# Mutational analysis of a nanobody designed against a bacterial ATP-binding protein

The nanobody covered a largely helical surface of its target, a bacterial ATP-binding protein. Helices from the N-terminal part of the chain and a segment near the C-terminus formed most of this surface, which mixed polar, charged and hydrophobic side chains.

Target sequence: MLNFKKKISLTSLDEEQNIISKKISELKPVKGFSQFVLYAISELFANINEHSKAKNAFIELKIDKEKCLIKISDDGKGLRKSYNQNKIYPKDDFSAIEFALSGLSTKNFRERGFGLYSVKKLALALGGEMVIESGKAKATIQKENIKFNHLKKDIKGLSITLKTNVREINFYKHME

Starting nanobody sequence: EVQLVESGGGLVQAGGSLRLSCVASGITRGLNFMAWYRQPPGNERDWVATILLVLLDYADSVKGRFTVSRDNAKNTLYLQMNSLEPEDTATYYCWDFFRRIWGQGTLVTVSS

Computed backbone of the complex, before any changes:
């Protein structure tokens, strides 16, 4: 069982990730689940480090025998502006979320995108959902559906919420 | 421009040892999410060993015989393979989980 919330300065993000990783690696709930959690947190922290220009990251992590909640957000510029800095121009915040979910980077940037495609695939394989909030847009992904909503109040930065079941997953097969 | 290049493969007798290397170019954040996979002749690619930050994980078939490690200063991932068996014959690939790229592979042949 693991339950905590933390505000992390970007200068401490790598150190905190290692601390969190040790706690997760000590969990032995089911095959492949700890690898999912480590991967998801690392992709989301890397997005903050590489794209956000944030000063702070925020993490909420709750894992018991049956359910997992991972919420990671930042106080940076959000998806649309991050794409614009890389010369990719989504039409709006909703399109920016669609770009992040596509899973394929443009060849001009061929390195990592936001990594949300793989995180989404894993969360859905675990019977869960993914919520993305950036700027004026909110996307809720569960099963085969994505639902978009306008946020009443713009958010600063990017917020990703994963809610999953705790169950076995062939992590290495999904990541091929 | 990230690129992975494997080396160290070759022909070895059963019971022998080899150390594979995977040199990464263009990586700026260390080799924190890397794996070794192998493809036996005529078969699908199978997972062998992984580094996920502090977590090291191994396929049951190689546990106790293979050790994955890294040297971030050299941008190199290693696979130490001991007590090799003919069933370990395969082309070995390194994999970067974040960038989703493969190396070109290095062939290991274990003769009886």
């Amino acid at each position: 069982m693991l339950n905590f919330k933390k505000k992390i300065s970007l200068t401490s993000l790598d150190e905190e990730q290692n601390i969190i990783s040790k706690k997760i690696s000590e969990l032995k709930p089911v095959k492949g689940f700890s690898q999912f959690v480590l991967y998801a947190i690392s992709e989301l922290f890397a997005n903050i480090n590489e794209h956000s220009k944030a000063k702070n990251a925020f993490i909420e992590l709750k894992i018991d025998k049956e359910k997992c909640l991972i919420k990671i957000s930042d106080d940076g510029k959000g998806l649309r502006k991050s794409y614009n800095q890389n010369k990719i121009y989504p039409k709006d915040d909703f399109s920016a979320i669609e770009f992040a979910l596509s899973g394929l980077s443009t060849k001009n940037f061929r390195e990592r995108g936001f990594g949300l495609y793989s995180v989404k695939k894993l969360a859905l394989a675990l019977g869960g959902e993914m919520v993305i909030e950036s700027g004026k847009a909110k996307a809720t992904i569960q099963k085969e559906n994505i639902k978009f909503n306008h946020l009443k109040k713009d958010i600063k930065g990017l917020s990703i919420t994963l809610k999953t079941n705790v169950r076995e997953i062939n992590f290495y097969k999904h990541m091929e | 421009e990230v690129q992975l290049v494997e080396s160290g493969g070759g022909l070895v007798q059963a019971g022998g040892s080899l150390r594979l290397s995977c040199v990464a170019s263009g990586i700026t954040r260390g080799l924190n999410f890397m794996a070794w996979y192998r493809q036996p002749p005529g078969n699908e690619r199978d997972w062998v060993a992984t580094i996920l930050l502090v977590l090291l994980d191994y396929a049951d078939s190689v546990k106790g015989r293979f050790t994955v490690s890294r040297d971030n200063a050299k941008n190199t991932l290693y696979l130490q393979m001991n007590s090799l068996e003919p069933e370990d014959t395969a082309t070995y690939y390194c994999w970067d989980f974040f960038r989703r790229i493969w190396g070109q592979g290095t062939l290991v042949t274990v003769s009886s």

Residues were numbered sequentially along each chain, not by an antibody scheme. In the starting design, CDR2 lay along the target from Q17 to L38 and also reached Y172, CDR3 met the regions around Y39 and M175, and CDR1 touched S42 and E50. Each mutant was made from the running best, initially the starting design, and compared with it. All structures, and all gains, losses and ties in binding, were computed rather than measured.

1. With D57N in CDR2, the nanobody was expected to be a much weaker binder. D57 had formed hydrogen bonds with target Q35 and Y172, whereas the mutant could not be placed reliably on the target. Asparagine preserves the size of aspartate but removes the charge and replaces an acceptor oxygen with a donor group. Without a dependable structure, the cause of the loss remained open.

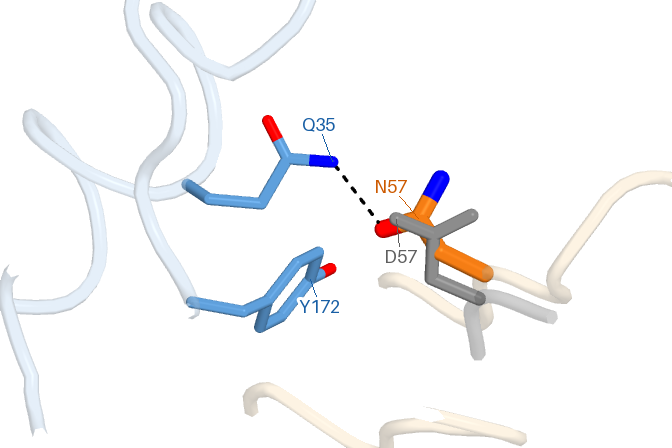
The D57N site, with the old side chain in gray, the new one in orange and target Q35 and Y172 in blue. Throughout, dashed lines are the polar contacts of just the one model drawn; the text follows the consensus of the predictions, so the two can differ.

2. The mutant combining L55N in CDR2 with F97Q in CDR3 was expected to be a far weaker binder. L55 had rested against target S25, Q35 and L38, and F97 against F171, Y172 and M175. No trustworthy binding mode emerged after both became polar amides. Loss of hydrophobic contact was a plausible cause, although the two mutations were not separated.

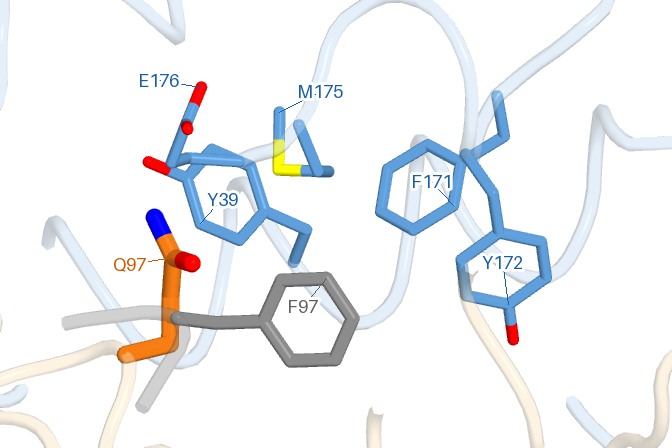
The F97Q site beside target Y39, F171, Y172, M175 and E176.

3. L52G and D57E, both in CDR2, gave a mutant expected to bind much more weakly. L52 had contacted target Q35, and D57 had bonded to Q35 and Y172, but the new complex was too uncertain to interpret. Glycine removes a side chain and loosens the backbone, while glutamate holds its charge farther out than aspartate. Either could have disturbed the loop, and the starting design remained the running best.

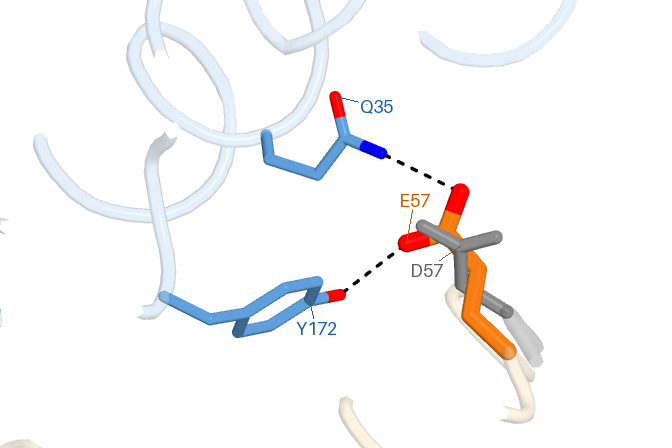
The D57E site with target Q35 and Y172.

4. V54A in CDR2 together with F98M in CDR3 was expected to produce a stronger binder. A54 kept the contacts of valine with target S21 and K22 and added a backbone hydrogen bond to S21. M98 lay against target Y39, S42 and E43, as phenylalanine had, but no longer reached R112. The smaller residue may have let CDR2 settle closer, or the flexible methionine may have fitted the helix better. Both mutations were carried forward.

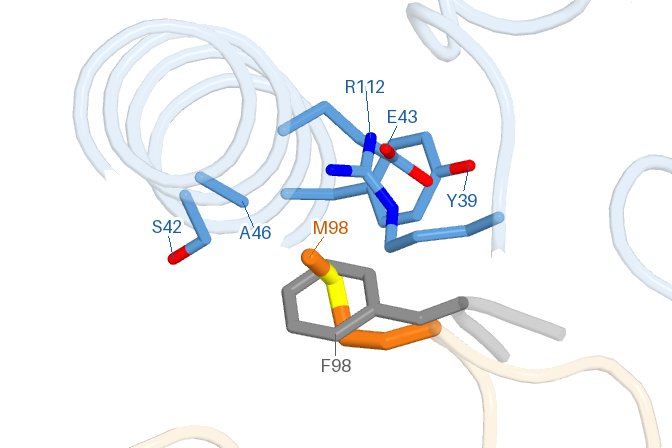
The F98M site among target Y39, S42, E43, A46 and R112.

5. The CDR1 mutant F33M was expected to be a stronger binder and became the running best. F33 had contacted only target S42, whereas M33 contacted both S42 and Y39. As the only mutation, it could be credited with the gain. Its flexible chain probably reached the tyrosine in a way that the rigid phenyl ring could not.

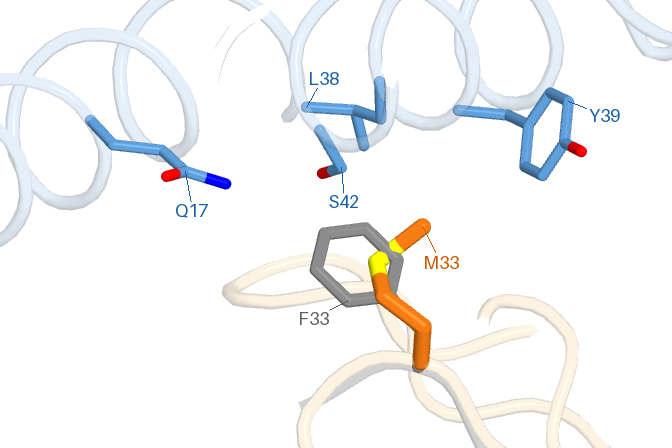
The F33M site near target Q17, L38, Y39 and S42.

6. Introducing T50L and L55I into CDR2 yielded what was expected to be a much weaker binder. L50 still lay against target Y172, and I55 retained target S25, Q35 and L38 while adding S34. Elsewhere, however, nanobody F97 lost its contact with Y172. The bulkier residue at position 50 may have disrupted this aromatic pairing, but an effect of the altered branching at position 55 could not be excluded.

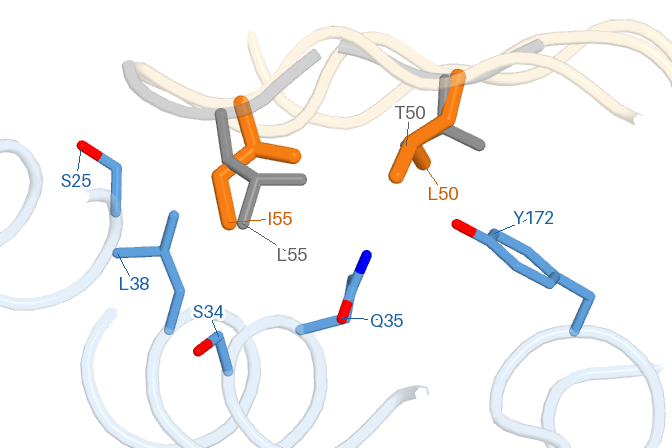
The L55I and T50L sites with target S25, S34, Q35, L38 and Y172.

7. On its own, L52V in CDR2 was expected to make the nanobody a far weaker binder. In the running best, L52 touched target Q35, L38 and F171, and the shorter valine lost F171. New contacts from nanobody L53, A54 and L55 to target L38, S21 and S34, respectively, did not compensate. Position 52 therefore appeared to need enough length to reach F171, or to tolerate β-branching (a fork next to the backbone) poorly.

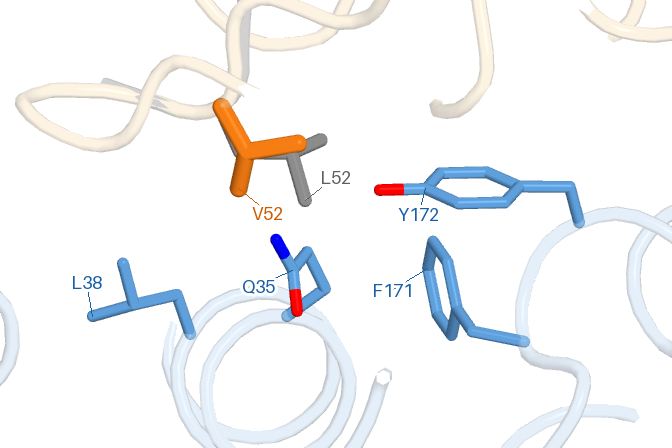
The L52V site facing target Q35, L38, F171 and Y172.

8. For the CDR2 pair T50I and L52T, the expectation was a much weaker binder. T50 had contacted target Y172, and L52 had contacted Q35, L38 and F171, but the mutant had no well-defined position on the target. Threonine is short and β-branched like valine, and also polar, so the result agreed with mutant 7. T50I may also have contributed.

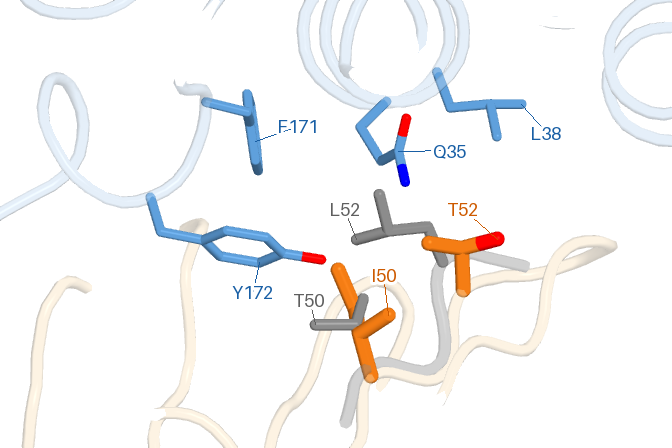
The L52T and T50I sites with target Q35, L38, F171 and Y172.

9. The CDR3 mutant R100F was expected to bind about as well as the running best and was not adopted. R100 had formed hydrogen bonds with target Y39 and S118 and a salt bridge with E43. F100 instead leaned on target M175, while framework residue Y37 gained contact with target E176. The new packing may have offset the lost polar interactions, which often contribute little when exposed to water.

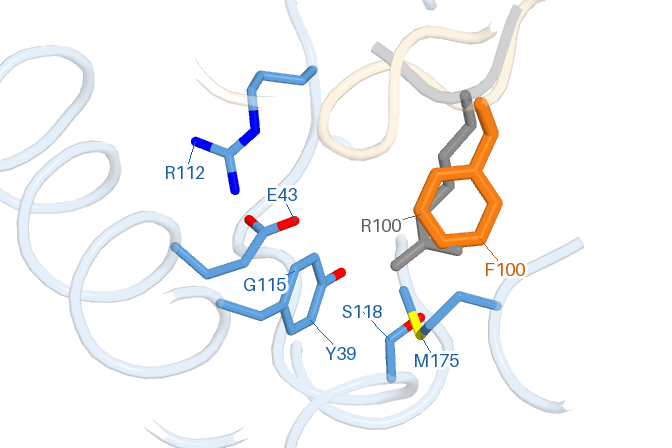
The R100F site among target Y39, E43, R112, S118 and M175.

10. When D57L in CDR2 was paired with R100L in CDR3, a far weaker binder was expected. L57 touched target Q35 but lacked the hydrogen bonds to Q35 and Y172. L100 gave up the polar interactions of arginine and only grazed target S118 and M175. A new hydrogen bond from nanobody T50 to Y172 did not rescue the mutant. Because arginine had been replaceable in mutant 9, D57L was a likely contributor, although leucine also packed less well than phenylalanine at position 100.

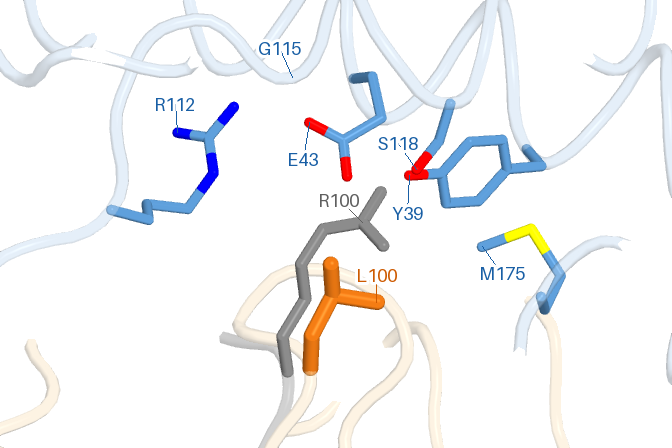
The R100L site among target Y39, E43, R112, S118 and M175.

11. The adjacent CDR2 mutations L52M and L53F were expected to give a stronger binder. M52 preserved the contacts with target Q35, L38 and F171. Where L53 had met target Q17 and S21, F53 spread across D14, Q17 and N18. Nanobody T50 and the A54 backbone gained hydrogen bonds to target Y172 and S21, respectively, and L55 shifted from target S25 to S34. A long, flexible chain beside a broad ring may have seated the whole loop better. Both mutations entered the running best, with their separate contributions unresolved.

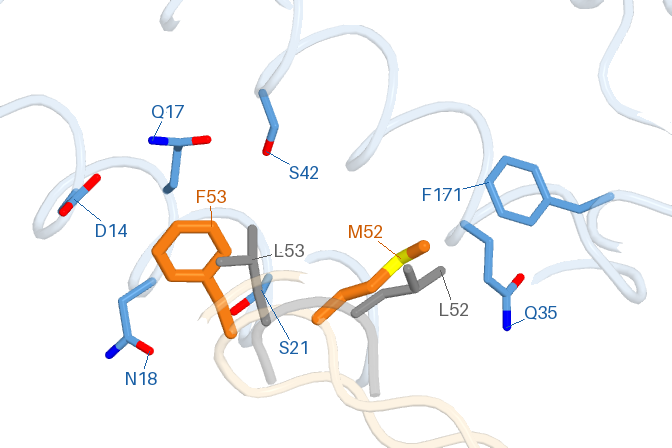
The L53F and L52M sites with target D14, Q17, N18, S21, Q35 and F171.

12. With A54L and L55P in CDR2, the design was expected to be a much weaker binder. L54 kept target K22 but lost both the packing and the backbone hydrogen bond at S21. P55 made no lasting contact where leucine had covered target S34, Q35 and L38. Nanobody F53 also lost target D14, although R29 gained target N49 and E50. Added bulk and the backbone constraint of proline probably displaced this part of the loop.

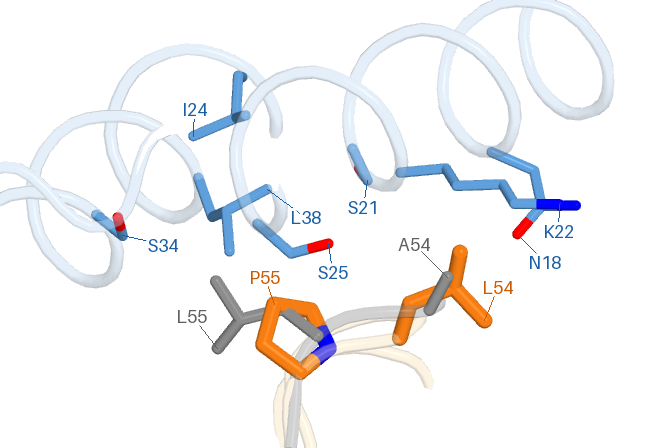
The L55P and A54L sites near target S21, K22, S25, S34 and L38.

13. R29H in CDR1, combined with the reversion M98F in CDR3, was expected to yield a weaker binder. Position 29 was marginal in both designs, brushing target D14 and N49 as arginine and D14 and E50 as histidine. F98 kept target S42 and E43 and regained R112. Together with mutant 4, this suggested a preference for methionine at position 98, although neither comparison isolated it.

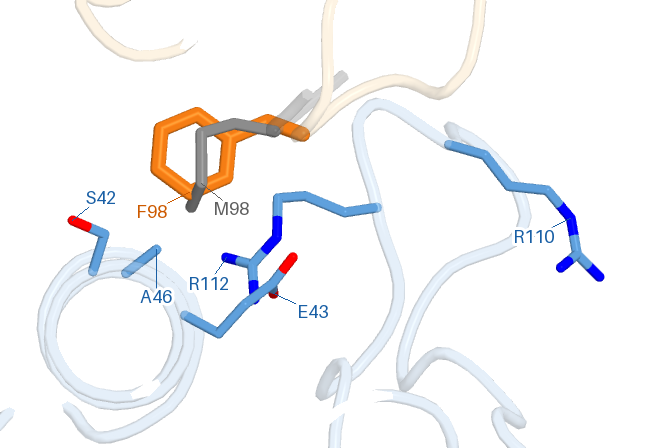
The M98F site beside target S42, E43, A46, R110 and R112.

14. D57P in CDR2 left the expected binding essentially unchanged and was not retained. Proline rested against target Q35 without the hydrogen bonds of aspartate to Q35 and Y172, and nanobody L55 regained target S25. Those bonds thus seemed dispensable, at least in this background. Proline may have compensated by stiffening the loop, but the contacts did not explain why it was tolerated when asparagine had not been.

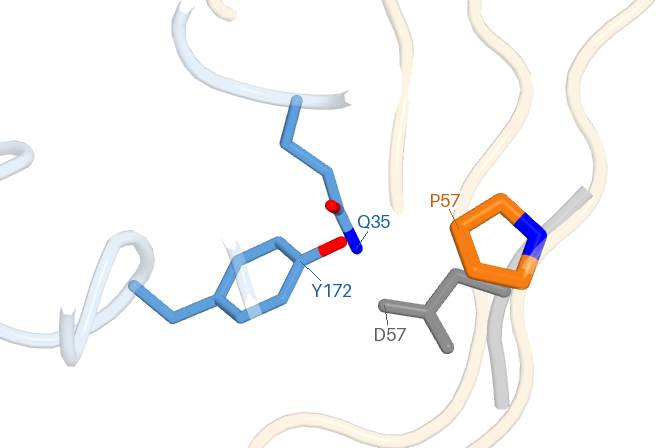
The D57P site with target Q35 and Y172.

15. The mutant carrying M52I and L55Y in CDR2 was expected to be a far weaker binder. I52 kept target Q35 and L38 but lost F171, as valine had. Y55 retained the contacts of leucine and added target S25 and a hydrogen bond to Q35, while nanobody A54 lost its packing against S21. The pattern again pointed to β-branching and poor reach at position 52, though crowding by tyrosine was also possible.

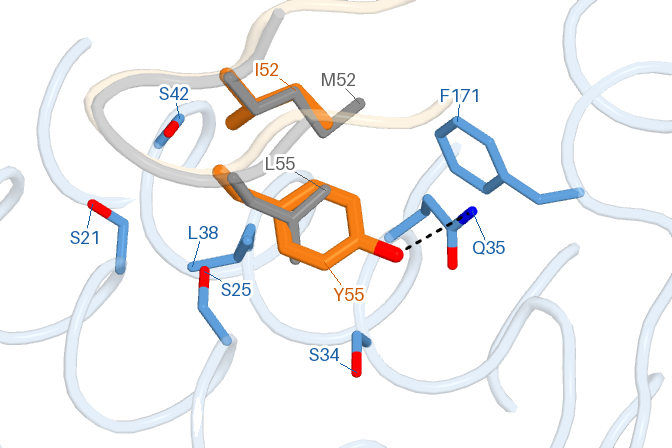
The L55Y and M52I sites with target S21, S25, S34, Q35, L38 and F171.

16. N32D in CDR1 and R99H in CDR3 were expected to make the binder neither stronger nor weaker, and were not kept. N32 had only skimmed target D14, and D32 had no persistent partner. Position 99 exchanged a faint contact with target R110 for one with R112. CDR2 contacts also rearranged, with F53 trading target D14 and N18 for S21, and A54 losing its backbone hydrogen bond. Both mutated positions appeared to be peripheral.

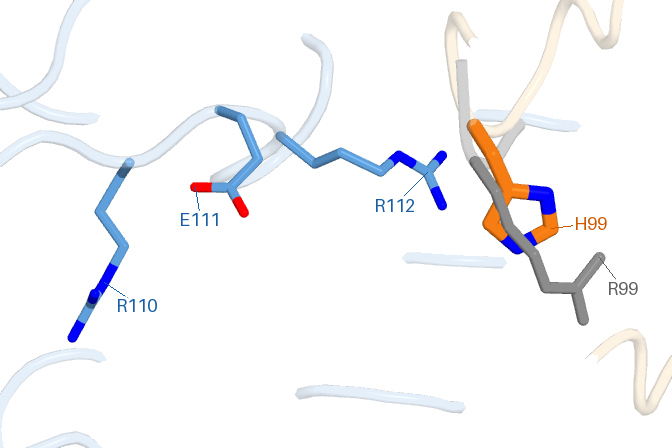
The R99H site near target R110, E111 and R112.

17. After F53Y and A54G in CDR2, the nanobody was expected to be a comparable binder, so the running best stood. Y53 covered target D14, Q17 and N18 as before and added hydrogen bonds to D14 and Q17. G54 kept the backbone bond to target S21 but lost the packing against S21 and K22. The two effects may have cancelled, or both may have been small.

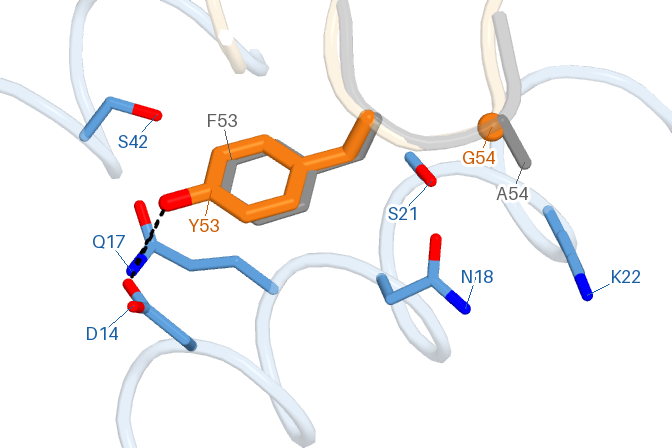
The F53Y and A54G sites along target D14, Q17, N18, S21 and K22.

18. Combining T50I and A54N in CDR2 was expected to give a weaker binder. I50 stayed against target Y172 but lacked the hydroxyl that had bonded to it. N54 preserved the interactions of alanine with target S21 and K22 and added a hydrogen bond to the backbone of N18. The loss could have reflected either the replacement of threonine or the cost of fitting a larger, polar residue at position 54.

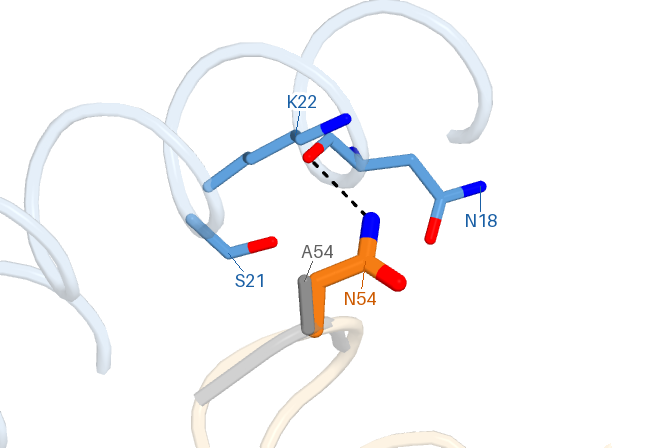
The A54N site beside target N18, S21 and K22.

The best design overall was mutant 11, which differed from the start by F33M, L52M, L53F, V54A and F98M. It was expected to be a much stronger binder than the starting nanobody, and its interface was modelled with confidence.

Final nanobody sequence: EVQLVESGGGLVQAGGSLRLSCVASGITRGLNMMAWYRQPPGNERDWVATIMFALLDYADSVKGRFTVSRDNAKNTLYLQMNSLEPEDTATYYCWDFMRRIWGQGTLVTVSS

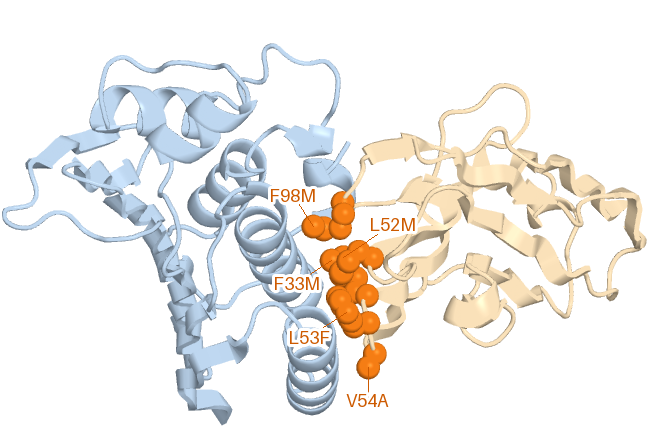
The final complex, with the target in pale blue, the nanobody in pale orange and the side chains that differ from the start as orange spheres.

Overall, the predictions favored well-fitted hydrophobic side chains, with CDR2 carrying much of the interface. Position 52 was best served by methionine or leucine, which reached target F171 as well as Q35 and L38. The favored loop also had an aromatic ring at position 53 over target D14, Q17 and N18, a small residue at 54 beside S21, and leucine at 55 against Q35 and L38. Nanobody W47, T50 and F97 surrounded target Y172, while methionines at 33 and 98 suited the helix bearing Y39, S42 and E43. Of the retained mutations, only F33M was tested alone.

The predictions argued against short or β-branched residues at position 52. They also disfavored, on the evidence of paired mutations, leucine or isoleucine at 50, larger residues at 54, and replacement of L55 or F97. Position 57 accepted aspartate or proline, whereas mutants with asparagine, glutamate or leucine there fared poorly. Positions 32, 99 and 100 allowed some variation without benefit, and additional hydrogen bonds did not reliably improve predicted binding.